# Single mutations in a nanobody directed at a winged helix-turn-helix regulator

The target is a winged helix-turn-helix transcriptional regulator from Schaedlerella, possibly one domain of it: MVQAEEKGKPEGDITKTTTKTLVKILGLMRERPDITAEELAEEIGITKNGIRYHIKKLKSQGKIVRIDPSKYGQWKVFDE

The starting binder is a 122-residue nanobody: QVQLQESGGGLVQAGGSLRLSCAASGTISYLYRMGWYRQAPGKERELVASITYAGNTKYADSVKGRFTISRDNAKNTVYLQMNSLKPEDTAVYYCAVLAQPPGRLRSYEKYWGQGTQVTVSS

Computed backbone of the complex, before any changes:
Amino acid sequence: MVQAEEKGKPEGDITKTTTKTLVKILGLMRERPDITAEELAEEIGITKNGIRYHIKKLKSQGKIVRIDPSKYGQWKVFDE
Amino acid sequence: QVQLQESGGGLVQAGGSLRLSCAASGTISYLYRMGWYRQAPGKERELVASITYAGNTKYADSVKGRFTISRDNAKNTVYLQMNSLKPEDTAVYYCAVLAQPPGRLRSYEKYWGQGTQVTVSS
């Protein structure tokens, strides 16, 4: 069954699990600003699409931005 | 260069416990994956457990529920708590790390410890 529009949701308390994952993503971006979505997925143990979803959310919240895009990019994490 | 210092091996009776430690030192930009492999006489080296910087763990089926891997990122140290040890766990245990050296973006190198003997007697 194809569920392209209904991305596989985590069961249970999504808000609690999502918050822990977002903290890990931010911490990894600070430790390795050149980290890729593929590397984030492997580090945390979730799918690449899951990582891309969280990155999109963090960007929309103004918590991260990708800088220096010409040769390679780096993450800038805003602490507030 | 990365250097690995293993400790905690030795001789133990079946059912006992040991805790292995491995501290990484040297010029390291990012210590991505740390883990333990083992090799018994006449057998191939096999993964026992590994853990990423963010805490994602993997275990060999033969050790699940008995062994626990953890790491302290501030000390660049990985630990293997081995409980309920069996004679089949007898092997040389090798620490291994996958690390990014400074100035080498998207480049990981694998480093091995010298090995520590674990002997489980009945």

The target site combines helical residues (Lys24, Leu28, Glu31, Glu38, Glu39 and Glu42 to Ile44) with loop residues (Arg32 to Thr36, Gly45 and Tyr72). Numbering is sequential along each chain and follows no antibody scheme. All structures and outcomes here are computed, not measured. Each candidate carries one new binder mutation and is compared with the baseline, the best design up to that point.

## The CDR1 and CDR2 face

Changing alanine 54 to asparagine in CDR2 has a detrimental effect on predicted affinity. Ala54 lies against target Leu28, Glu43 and Ile44, and its backbone hydrogen-bonds to Lys24 and Glu43. The candidate has no reliable pose, suggesting that this close fit leaves little room beyond a methyl group.

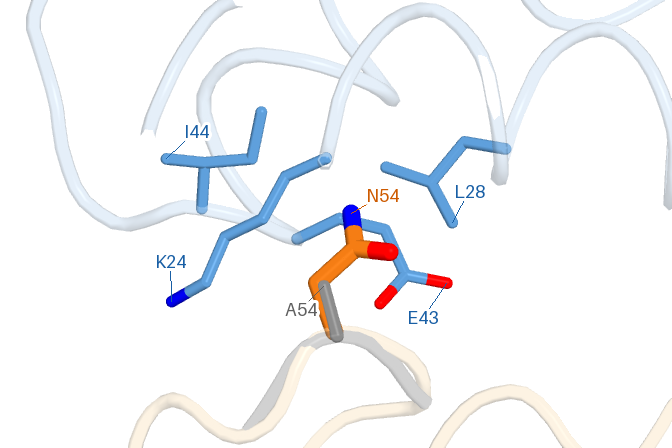
Alanine 54 to asparagine, overlaid on the baseline pose near target Lys24, Leu28, Glu43 and Ile44, with the old side chain gray, the new one orange and target residues blue. Only one of the repeated predictions is pictured each time, with dashes for its possible hydrogen bonds; only those that persist from model to model count as bonds in the text.

The candidate that converts CDR2 lysine 58 to arginine is modelled as neither a stronger nor a weaker binder. Lys58 forms a salt bridge with target Glu42, whereas arginine makes no lasting contact. The bridge therefore seems dispensable, and lysine stays.

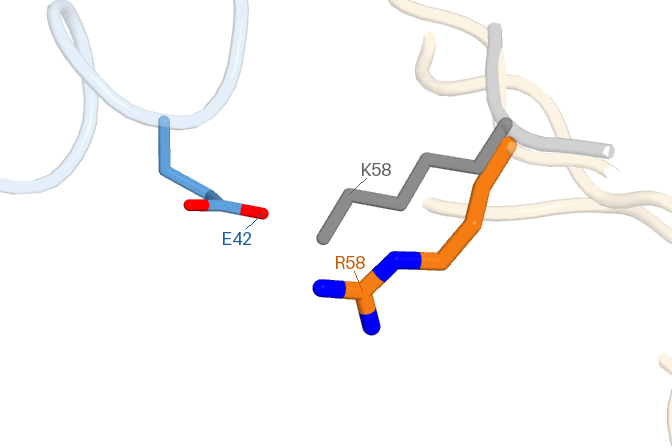
Lysine 58 to arginine, with target Glu42.

With tyrosine 53 changed to lysine, the design underperforms the baseline in predicted binding. This CDR2 tyrosine rests on target Leu28 and Glu31 and makes a backbone hydrogen bond to Glu43. Lysine yields no dependable pose, probably because a flexible, charged chain cannot cover the leucine as a ring does.

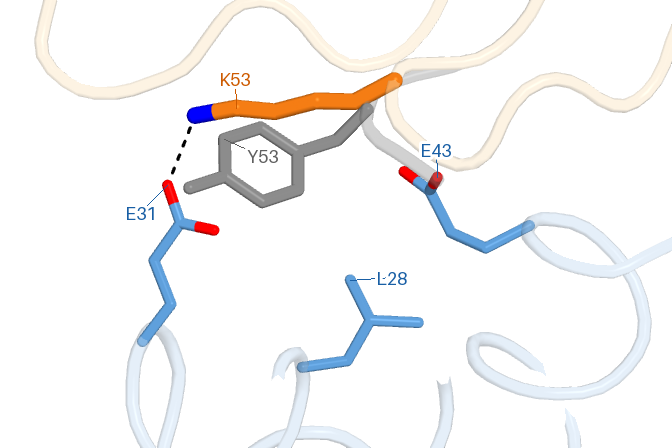
Tyrosine 53 to lysine, with target Leu28, Glu31 and Glu43.

Computed engagement of the target persists unchanged when CDR1 serine 29 is mutated to alanine. Both residues only graze target Glu31, so the hydroxyl appears to contribute little. The baseline keeps serine.

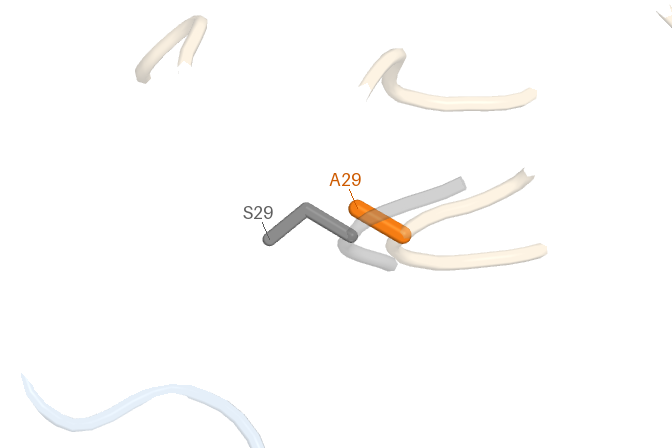
Serine 29 to alanine, with no target residue near enough to draw.

For threonine 52 to lysine, the predicted result is a loss of binding. Thr52, in CDR2, sits against target Glu43 and hydrogen-bonds to both its side chain and its backbone. The candidate cannot be placed with confidence. Lysine complements the charge of glutamate, but presumably cannot reproduce these short-range bonds.

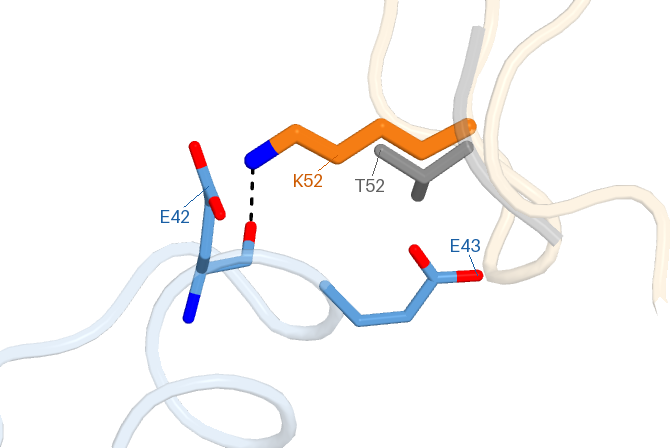
Threonine 52 to lysine, with target Glu42 and Glu43.

The expected effect of changing CDR1 tyrosine 30 to glutamate is unfavorable. Tyr30 lies across target Glu31 and Arg32 and hydrogen-bonds to Glu43. The mutation removes the ring and brings negative charge toward an acidic surface, and either change could explain why no clear pose emerges.

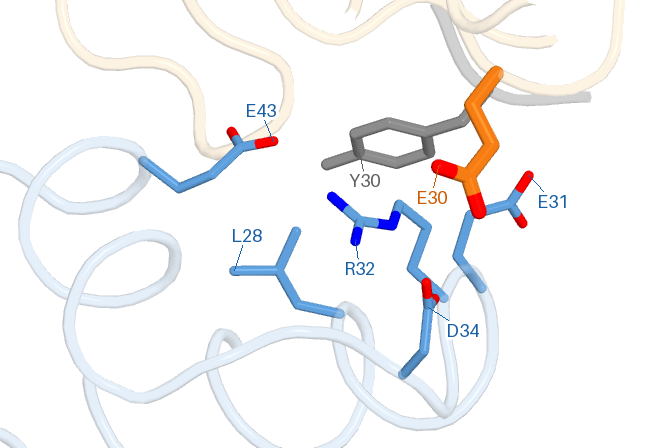
Tyrosine 30 to glutamate, overlaid on the baseline pose near target Leu28, Glu31, Arg32, Asp34 and Glu43.

Mutating threonine 52 to alanine gives a weaker predicted binder, with an uncertain pose. Alanine adds no bulk, but lacks the hydroxyl that can bond to target Glu43. Together with the lysine result, this suggests that the position needs threonine's particular polar geometry.

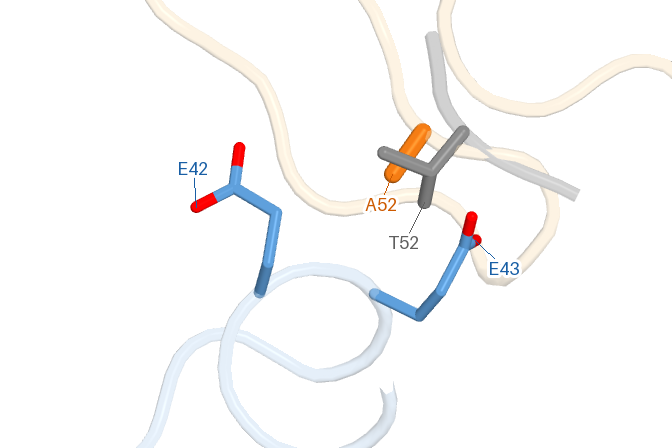
Threonine 52 to alanine, with target Glu42 and Glu43.

With CDR1 arginine 33 changed to alanine, modelled binding falls short of the baseline. Arg33 forms a salt bridge with target Glu42, which alanine cannot make, and the candidate has no trustworthy pose. Of the two bridges to Glu42, this one appears to matter more than that from binder Lys58.

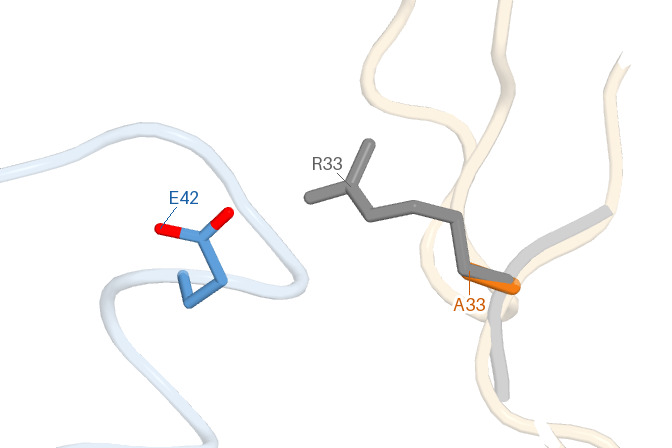
Arginine 33 to alanine, overlaid on the baseline pose near target Glu42.

Predicted engagement wanes when tyrosine 53 is mutated to aspartate, and the binder's placement is unresolved. Aspartate gives up the ring that covers target Leu28 and puts a carboxylate near Glu31 and Glu43. Since both charges fare poorly here, loss of the ring is the likelier shared cause.

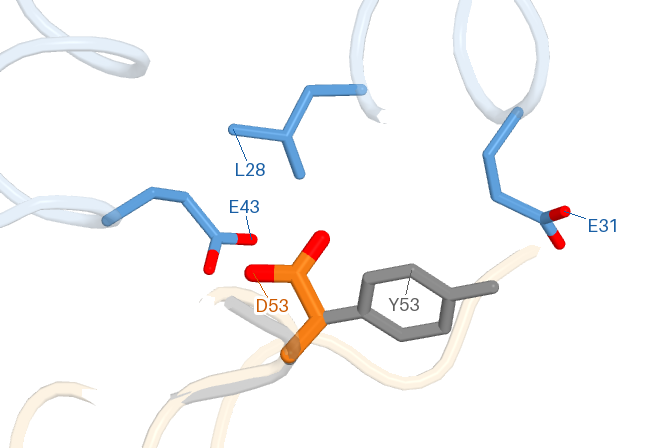
Tyrosine 53 to aspartate, overlaid on the baseline pose near target Leu28, Glu31 and Glu43.

For serine 29 to tryptophan, the computed outcome is a loss, with no convincing pose. Serine's faint contact with target Glu31 does not explain this. Given that alanine is tolerated, the bulky indole may disturb the shape of CDR1.

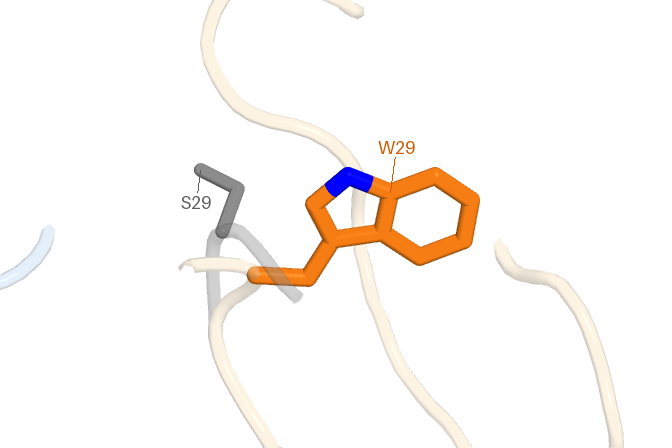
Serine 29 to tryptophan, with no target residue near enough to draw.

Changing alanine 54 to arginine is detrimental to predicted affinity and leaves no reliable pose. Target Glu43 is a potential charge partner, but the long side chain would have to fit against Leu28 and Ile44, beside the positive Lys24. As with asparagine, crowding is the plausible cause. The starting design remains the baseline.

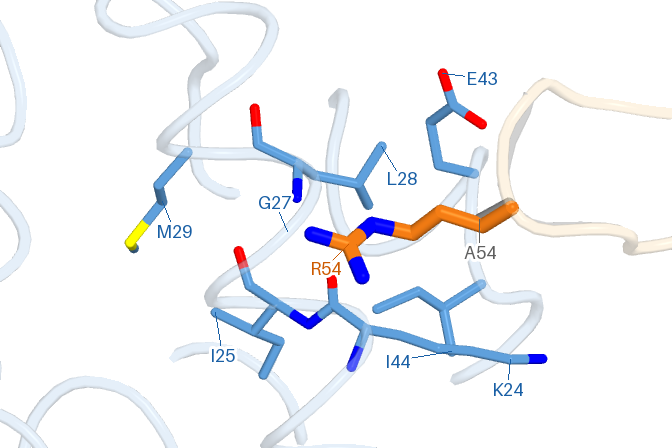
Alanine 54 to arginine, overlaid on the baseline pose near target residues including Lys24, Leu28, Glu43 and Ile44.

## CDR3 and the target loops

The candidate that converts glutamine 100 to arginine is a stronger predicted binder and becomes the baseline. Gln100 makes a hydrogen bond to target Arg32. Arg100 bonds to that residue through the backbone and adds salt bridges with target Asp34 and Glu39, which probably outweigh the nearby positive charge of Arg32.

Other contacts shift too. Binder Gly103 gains a backbone hydrogen bond to target Asp34, binder Tyr108 trades its bond to Arg32 for packing on Glu39, and binder Tyr30 leaves Glu31.

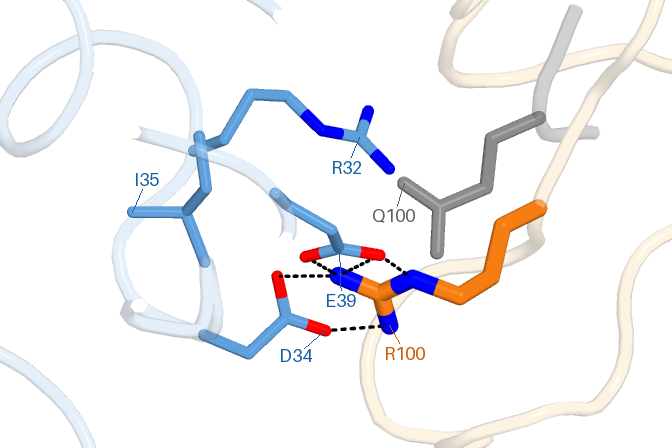
Glutamine 100 to arginine, with target Arg32, Asp34, Ile35 and Glu39.

With proline 102 changed to alanine, the design is expected to underperform this baseline. Pro102 only brushes target Arg32 and Asp34, and alanine has no persistent contact. However, binder Gly103 loses its bond to Asp34, Leu105 leaves Tyr72 and Tyr108 leaves Glu39. The rigid proline probably holds CDR3 in a shape that lets its neighbors reach the target.

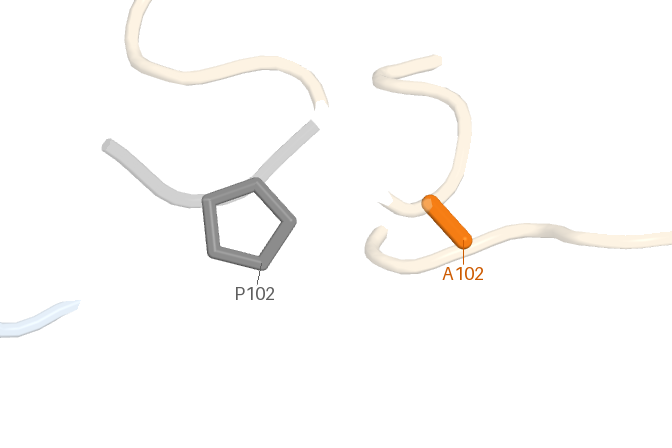
Proline 102 to alanine, with the earlier binder overlaid on the new pose and no target residue near enough to draw.

Modelled engagement is essentially unchanged when leucine 105 is mutated to proline. Both nonpolar side chains rest against the ring of target Tyr72, so proline seems an adequate substitute. The baseline retains leucine.

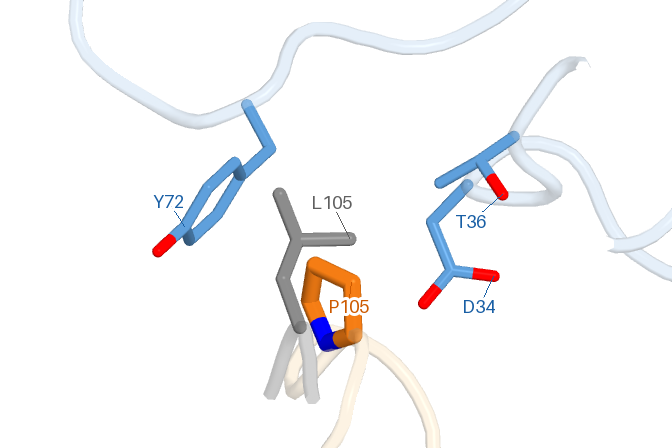
Leucine 105 to proline, with target Asp34, Thr36 and Tyr72.

## The glutamate cluster

For CDR1 tyrosine 32 to isoleucine, the result is a predicted gain, and the mutation is carried forward. The tyrosine presses on target Glu42 and Glu43, whereas isoleucine makes only glancing contact with these and with target Arg32 and Glu39. Binder Tyr30 gains a hydrogen bond to Asp34, and binder Arg100 now packs against Glu39.

The smaller residue may let the surrounding loops settle more favorably. The improvement comes even though binder Lys58 loses its bridge to Glu42 and framework Arg71 approaches the like-charged target Arg32.

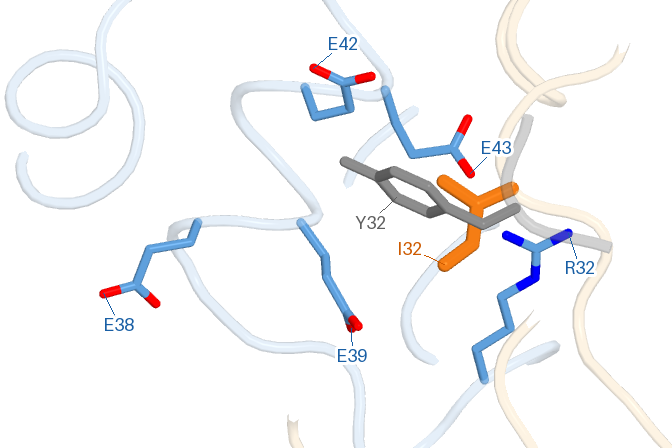
Binder tyrosine 32 to isoleucine, with target Arg32, Glu38, Glu39, Glu42 and Glu43.

Changing binder isoleucine 32 to arginine is strongly detrimental to computed affinity. The light contacts of isoleucine give way to salt bridges with target Glu39 and Glu42, but the neighbors are disturbed. Binder Tyr30 switches its hydrogen bond from Asp34 to Glu43. Binder Leu31 loses a backbone bond to target Arg32, binder Tyr53 stops packing on that residue, and binder Arg100 comes close to its charge.

The new bridges apparently do not pay for this rearrangement. Across tyrosine, isoleucine and arginine, the position seems best served by a compact, uncharged residue.

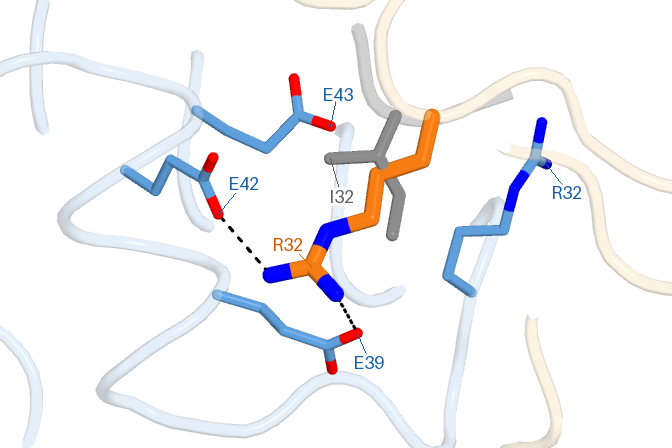
Binder isoleucine 32 to arginine, with target Arg32, Glu39, Glu42 and Glu43.

Mutating threonine 52 to tyrosine gives a far weaker predicted binder, with no credible pose. In this baseline, Thr52 nestles against target Glu42 and Glu43 and keeps both hydrogen bonds to Glu43. Tyrosine also has a hydroxyl, but at the far end of a large ring. Like lysine and alanine, it presumably cannot place one where threonine does.

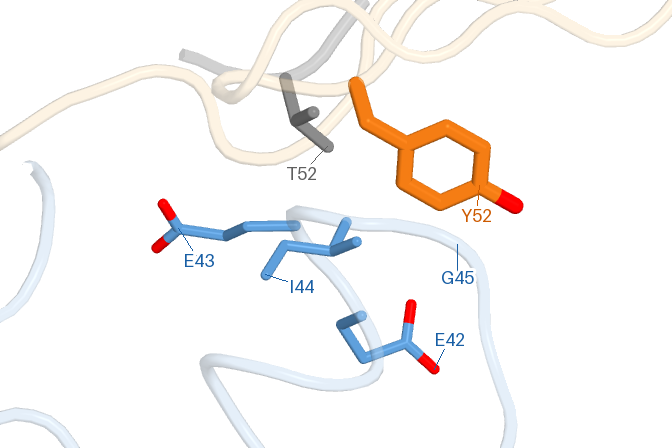
Threonine 52 to tyrosine, with target Glu42, Glu43, Ile44 and Gly45.

With arginine 33 changed to lysine, expected binding falls below the baseline. Lysine keeps the salt bridge with target Glu42 and also packs against it. Yet binder Tyr30 loses its bond to Asp34, and binder Leu31 and Tyr53 lose their contacts with target Arg32. Charge alone seems insufficient, and arginine's reach or flat guanidinium group may help to seat the neighboring residues.

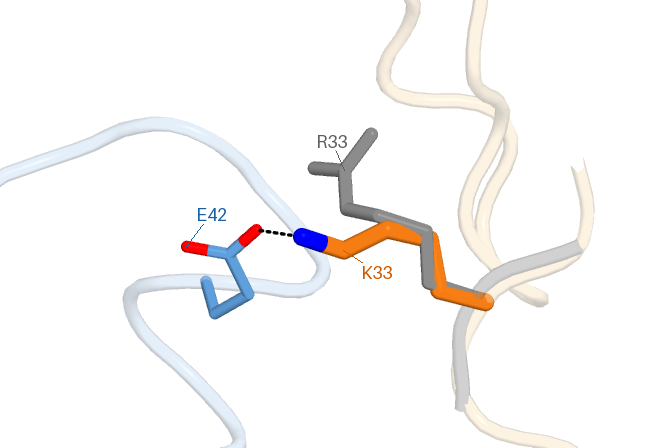
Arginine 33 to lysine, with target Glu42.

## The Tyr72 edge

Predicted engagement strengthens when leucine 105 is mutated to proline in the baseline that now carries Ile32, and the mutation is kept. Leucine and proline again both lie against target Tyr72, so the contacts do not explain the gain. Proline may stiffen CDR3, but its earlier neutral outcome suggests that any benefit depends on the rest of the binder.

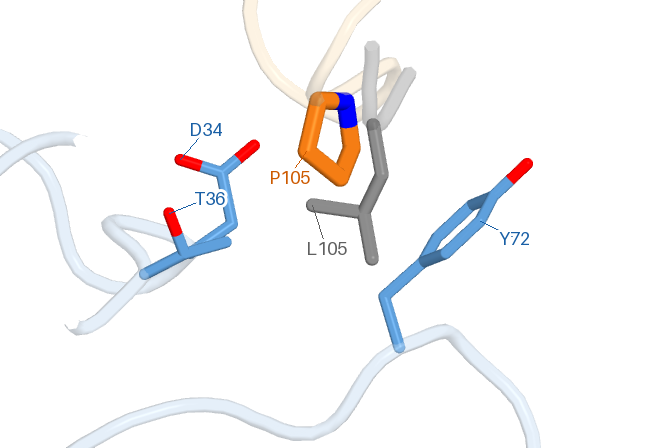
Leucine 105 to proline, with target Asp34, Thr36 and Tyr72.

## The complete interface

The best design combines tyrosine 32 to isoleucine, glutamine 100 to arginine and leucine 105 to proline. It is predicted to bind far better than the starting nanobody, although its modelled interface is only moderately certain.

Its sequence is: QVQLQESGGGLVQAGGSLRLSCAASGTISYLIRMGWYRQAPGKERELVASITYAGNTKYADSVKGRFTISRDNAKNTVYLQMNSLKPEDTAVYYCAVLARPPGRPRSYEKYWGQGTQVTVSS

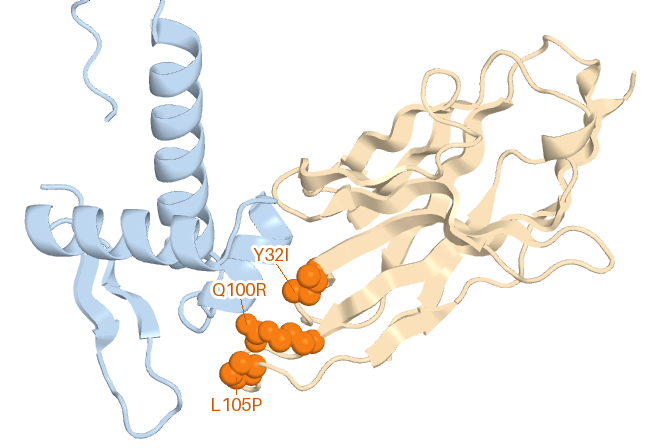
The final complex, with the target pale blue, the binder pale orange and the side chains that differ from the start as orange spheres.

The predictions favor a closely fitted CDR2 around target Glu43: threonine at binder position 52 for hydrogen bonding, an aromatic ring at 53 over Leu28, and a residue as small as alanine at 54. In CDR1 they favor tyrosine at 30 against target Arg32 and Asp34, a compact nonpolar residue at 32, and arginine at 33 to pair with Glu42.

In CDR3, the preferred residues are arginine at 100 to bridge target Asp34 and Glu39, proline at 102 to support the loop, and, alongside Ile32, proline at 105 against Tyr72. Binder Asn56, Gly103, Arg106 and Tyr108 also contact the target, but their preferences are untested.

The predictions disfavor bulk at binder positions 29 and 54, glutamate at 30, and charged replacements at 32, 52 and 53. Although the site is acidic, added positive charge appears to help only where it fits without displacing the contacts around it.